Target: 8-oxo-dGTP diphosphatase from Negativicutes.

Target sequence: MEYWDIYDKEKHVTGRRMIRNDWHMKPGDYHLTVLALIRDRAGRILITQRKADKEWAPLKWEIPGGGVRAGERSEEAVLREVAEETGLHFTMEQGRCIHTYRSDSPAEQNNYFVDIYEFWGDFTQADVRIQDDEVEAFRLASPQEIGALGERGDFLHYHRLEGLLARPGSSGEEA

Starting minibinder, 70 residues: MTVDELLRHLIRNAGDDEEAKRQIRAAYEEARAKGMSPAQFFVEASRRVLEAGRKEAQSALEDFMESRFR

Co-folded model of the target and the binder:
Amino acid sequence: MEYWDIYDKEKHVTGRRMIRNDWHMKPGDYHLTVLALIRDRAGRILITQRKADKEWAPLKWEIPGGGVRAGERSEEAVLREVAEETGLHFTMEQGRCIHTYRSDSPAEQNNYFVDIYEFWGDFTQADVRIQDDEVEAFRLASPQEIGALGERGDFLHYHRLEGLLARPGSSGEEA
Amino acid sequence: MTVDELLRHLIRNAGDDEEAKRQIRAAYEEARAKGMSPAQFFVEASRRVLEAGRKEAQSALEDFMESRFR
């Protein structure tokens, strides 16, 4: 059974925990999710496609990510999720958190922060290991290709990500 | 989750966006008429909301989906 730490509205750990997906959160309580924009040296972004048999959003494209576990820092979680989902191993010298947003849904009793990380690495498609039955496909896509997917409604959370896709420069630069 | 239950969630997550709500309800009527599954209904509702230019509402519907089913 997976537990999440509860954060307050200023993103400080409260010392309380919740069970993953327990949709009985009180107002002012938040869990934390991480996402990773993983770029190769050409600036292409690793994206994965959801399985066709997924109940929700089948075949839509997305970036890797997941929930931050209880006792885990945001950076630890994103490195773990990237390694688990793609087989790629980064350090925080190769990336940083570039954006955080908050989603409040008190009517659904679900509030959370999302930390979006950017990593730059010297890897190819042959280095990626996601051959288990969790994804339909993956590819290294340009910001323009992702934009086309997003405009068709085929890229999850595109409108939260679109301002981040064309960022210039290497890891660690401010836009 | 039934189509009727999903409709209530989608309307709630559209907030104060009346145009998005109109598109969600139109998708619901089509879903009912054609016997769509809840998943098919969501795909159609999301498409209509996006085509109507309601990007924030469409993002909120996706946030709901991911929080429940990821």

All structures and binding outcomes described here were predicted by computation, and none was measured.

The first mutant changed binder E to R at position 62 and R to H at position 68, with the starting design as the reference. Both sat in helix 4, where E62 lay against target L156 and hydrogen-bonded to the target H157 backbone, while R68 rested on target W23 and formed a salt bridge with target E108. Predicted affinity decreased, and the pair was dropped. The mutant could not be placed reliably on the target. Either the charge reversal or the removal of the bridging arginine could have been responsible.

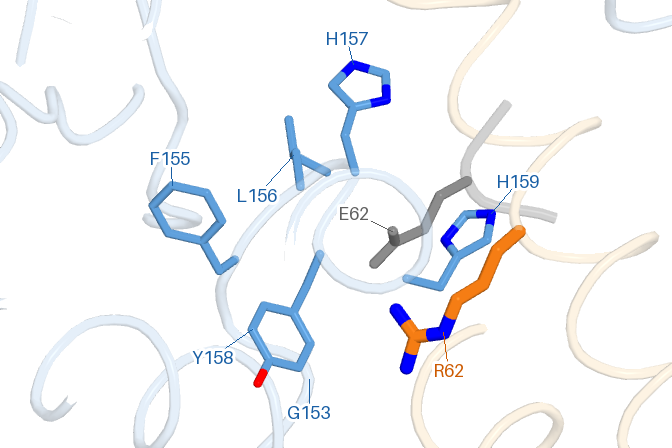
E to R at position 62 near target L156 and H157, with the old side chain gray, the new one orange and target residues blue. Each close-up shows one of several predicted models, with close polar atoms joined by dashes; the discussion ignores those that don't recur across predictions.

Next came P to S at position 38, in helix 3, where the proline only grazed target W56. Predicted affinity was essentially unchanged, and the reference stood. The serine made no consistent contact with the target, suggesting that the proline's light touch contributed little.

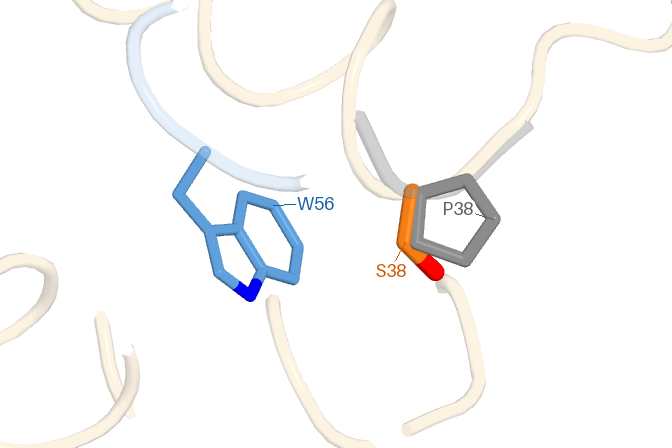
P to S at position 38, with target W56.

R to M at position 68 replaced only the arginine that contacted target W23 and E108. This lowered predicted affinity and was not kept. No dependable bound arrangement emerged. Methionine is long and could in principle cover a tryptophan, but it has no charge to offer E108, so the salt bridge probably mattered.

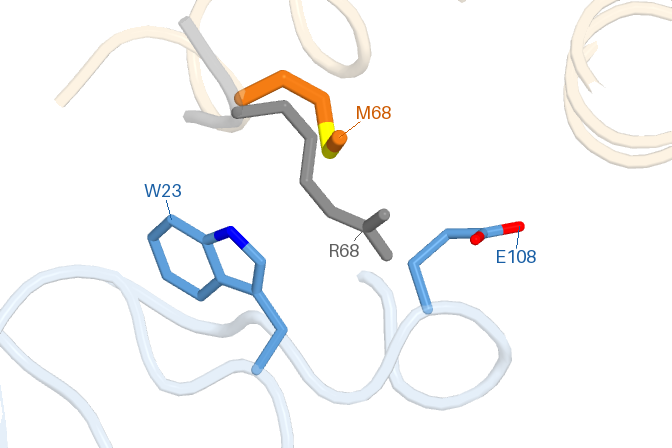
R to M at position 68, with target W23 and E108.

The same contacts with target W23 and E108 were at stake in R to N at position 68. Predicted affinity decreased again, leaving the reference in place. The binding geometry was uncertain, but with neither a hydrophobic nor a short polar replacement serving, the site appeared to favor arginine's combination of reach and positive charge.

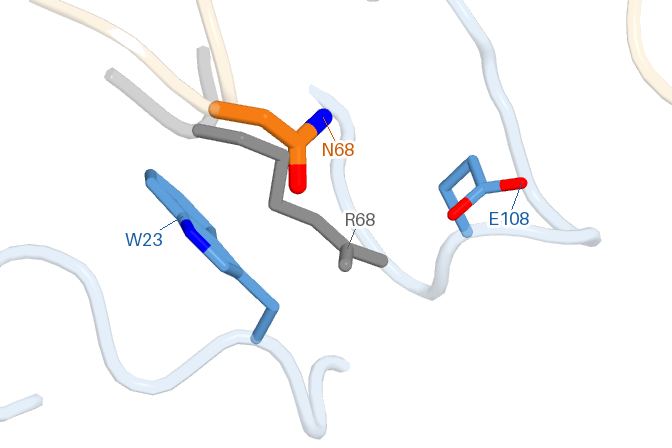
R to N at position 68, beside target W23 and E108.

In helix 1, N to W at position 13 replaced an asparagine that hydrogen-bonded to target E108. The result was a decrease in predicted affinity, and N13 stayed. The complex was too uncertain for new contacts to be read. A bulky indole may have fitted poorly where a small amide had bonded.

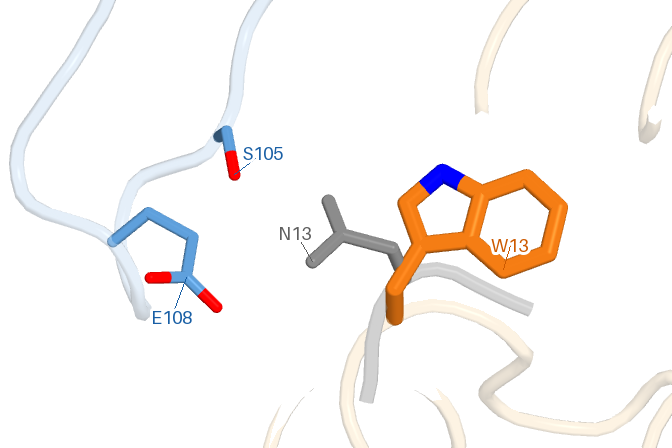
N to W at position 13, with the mutant laid onto the reference's pose near target S105 and E108.

Its neighbor was changed next, R to Y at position 12. The arginine had leaned on target A107 and formed a salt bridge with target E108. Predicted affinity fell, and the substitution was discarded. No trustworthy placement was found. Tyrosine cannot supply the charge pairing, which again pointed to E108 as a likely anchor.

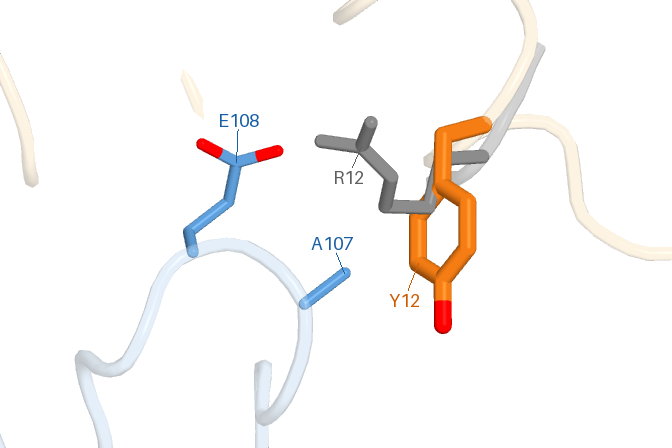
R to Y at position 12, with target A107 and E108.

A to K at position 39 altered a helix 3 residue that brushed target E55 and W56. Predicted affinity stayed about level, so the reference was retained. The lysine only skimmed target K54 and E55. Elsewhere, binder D63 gained hydrogen bonds to target S103 and Y112, and binder S67 traded its bond to target N110 for a backbone bond to target W23. Binder E62 and E66 lost their packing against target L156 and H157, respectively. These shifts may have offset one another.

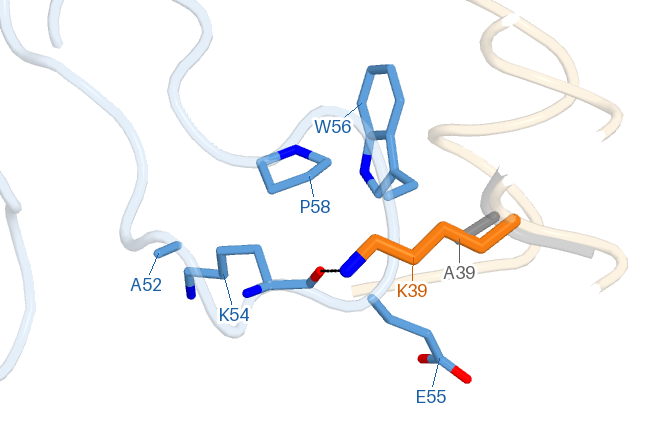
A to K at position 39, with target K54, E55 and W56.

The next mutant carried E to K at position 66, in helix 4. The glutamate had pressed against and hydrogen-bonded to target H157, while lying near the like charge of target E62. Predicted affinity decreased, and the lysine was not adopted. No reliable complex was available to explain this. Charge reversal should have eased the repulsion, so the long, positive side chain may have brought a difficulty of its own.

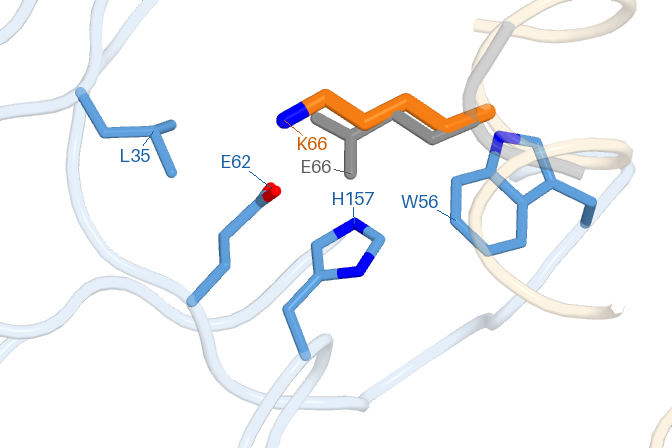
E to K at position 66, with target L35, W56, E62 and H157.

A to G at position 39 was then combined with E to S at position 66. The alanine had lightly touched target E55 and W56, and the glutamate had bonded to target H157 close to target E62. Predicted affinity increased greatly, and this mutant became the reference. G39 still only grazed the same residues, S66 kept the hydrogen bond to H157, and binder R70 lost a salt bridge with target E62. Serine plausibly preserved a useful bond while removing repulsion, and glycine may have eased the approach of helix 3. Neither was tested alone, so the credit could not be divided.

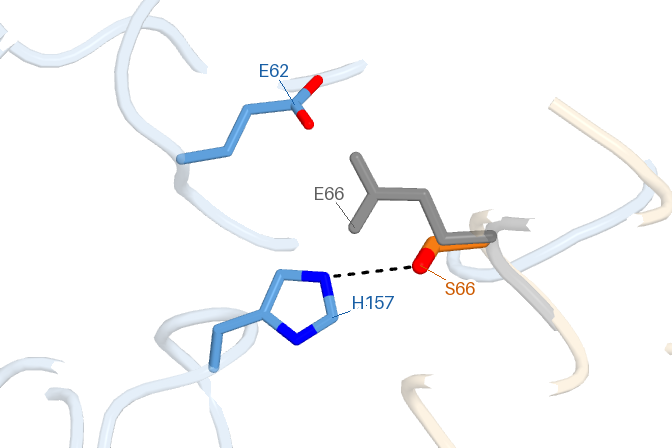
E to S at position 66, with target E62 and H157.

At the binder's C-terminus, R to G at position 70 removed a side chain that now made only glancing contact with target T33 and R50. An increase in predicted affinity followed, and the substitution joined the reference. The G70 backbone hydrogen-bonded to target R50 and W56. Binder S66 gained packing against W56 while binder L6 and P38 lost theirs, and binder D63 lost a hydrogen bond to target H157. Removing a large positive group near R50 probably let the chain end settle and bond through its backbone.

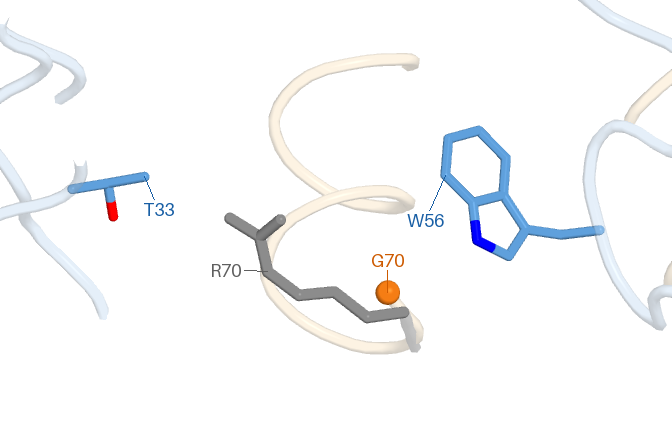
R to G at position 70, with target T33 and W56.

Two helix 1 substitutions followed together, H to Y at position 9 and N to S at position 13. H9 had lain against and hydrogen-bonded to target E108, and N13 had bonded to target S105 and E108. Predicted affinity dropped sharply, and neither was kept. Y9 still touched E108 but made no hydrogen bond, and S13 had no stable contact. The missing bonds were the likely cause, though each position's share was unknown.

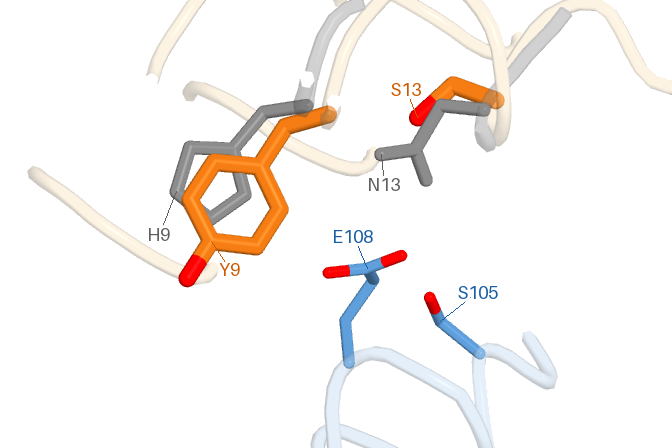
H to Y at position 9 and N to S at position 13, with target S105 and E108.

In helix 4, D to Q at position 63 was paired with F to H at position 64. D63 had formed a salt bridge with target R160, a hydrogen bond to target S103 and a backbone bond to target Y112. F64 had rested against target E108. There was a large decrease in predicted affinity, and the reference held. Q63 kept the hydrogen bonds and reached target Y101 but lacked the salt bridge, while H64 left E108 to bond with S103 and touch target S105. Binder N13, G39 and F42 gained contacts with target E108, E55 and A57, respectively. These gains apparently could not replace the charge pair, the ring against E108, or both.

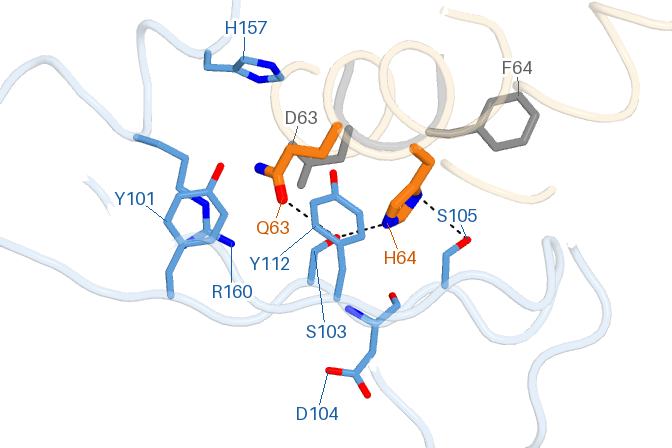
D to Q at position 63 and F to H at position 64, with target Y101, S103, S105, Y112 and R160.

F to W at position 64 changed only the ring lying against target E108. Predicted affinity increased, making this mutant the new reference. W64 kept the packing and added a hydrogen bond to E108. Binder M1 and L6 came into contact with target W56, and binder R12 with target A107, while binder S66 lost its packing against W56. The indole probably suited the site because it offers both a broad face and an NH donor for the carboxylate.

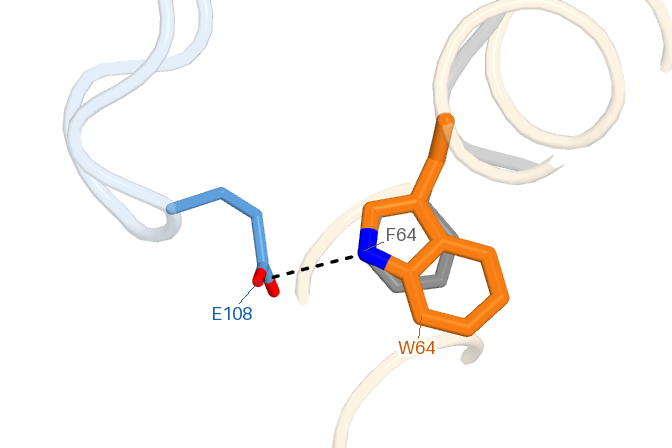
F to W at position 64, with target E108.

H to Y at position 9 was then made alone, replacing the histidine that touched and hydrogen-bonded to target E108. Predicted affinity decreased steeply, so H9 remained. This mutant had no well-defined binding mode. Tyrosine was thus harmful even with N13 intact, perhaps because its longer side chain could not put a donor where histidine did.

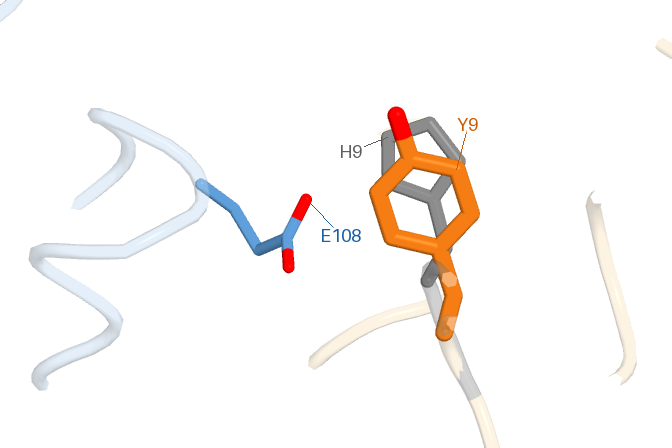
H to Y at position 9, with target E108.

K to H at position 55, in helix 4, replaced a lysine lying along target H159. No appreciable change in predicted affinity resulted, and the reference was kept. H55 made the same contact, binder S59 shifted from target H159 to R160, and binder N13 lost its bond to target E108. Position 55 seemed to supply packing that either side chain could provide.

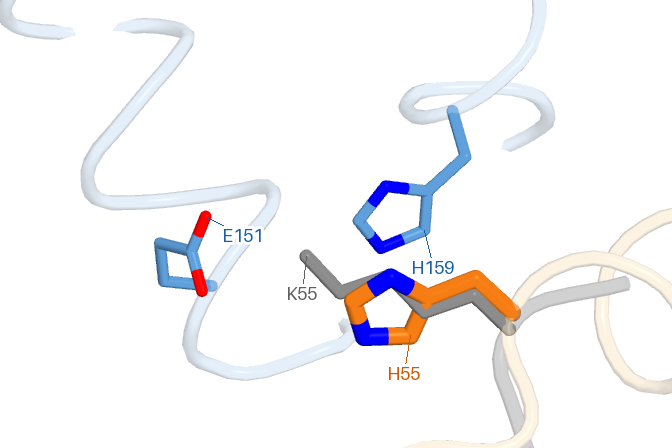
K to H at position 55, with target E151 and H159.

The best design carried A to G at position 39, F to W at position 64, E to S at position 66 and R to G at position 70. Its predicted affinity was far above that of the start, and its interface was modelled with confidence.

Final sequence: MTVDELLRHLIRNAGDDEEAKRQIRAAYEEARAKGMSPGQFFVEASRRVLEAGRKEAQSALEDWMSSRFG

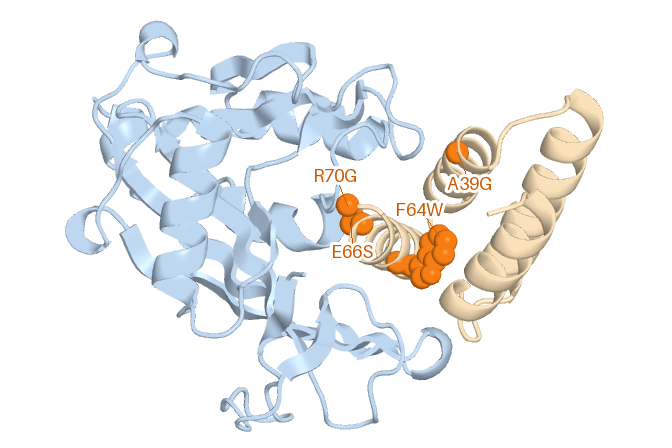
The final complex, with the target pale blue, the binder pale orange and side chains that differ from the start as orange spheres.

Overall, the predictions favored a binder that surrounded target E108 with positive charges and hydrogen-bond donors: arginine at positions 12 and 68, histidine at 9, asparagine at 13 and tryptophan at 64. Along helix 4, they favored keeping binder E62 against target L156 and H157, and binder D63 paired with target R160, although both were changed only in double mutants. Hydrophobic binder residues, including L6, F42, M65 and F69, covered target W56 in the model, but those four were never varied.

Small residues were favored toward the chain end, with glycine at 70 bonding through its backbone to target R50, and serine at 66, introduced together with glycine at 39, bonding to target H157. Positions 38 and 55 tolerated the substitutions tried. The predictions argued against removing the arginines that paired with E108, and against tyrosine at 9, tryptophan at 13 and long, positive side chains at 66 or 70.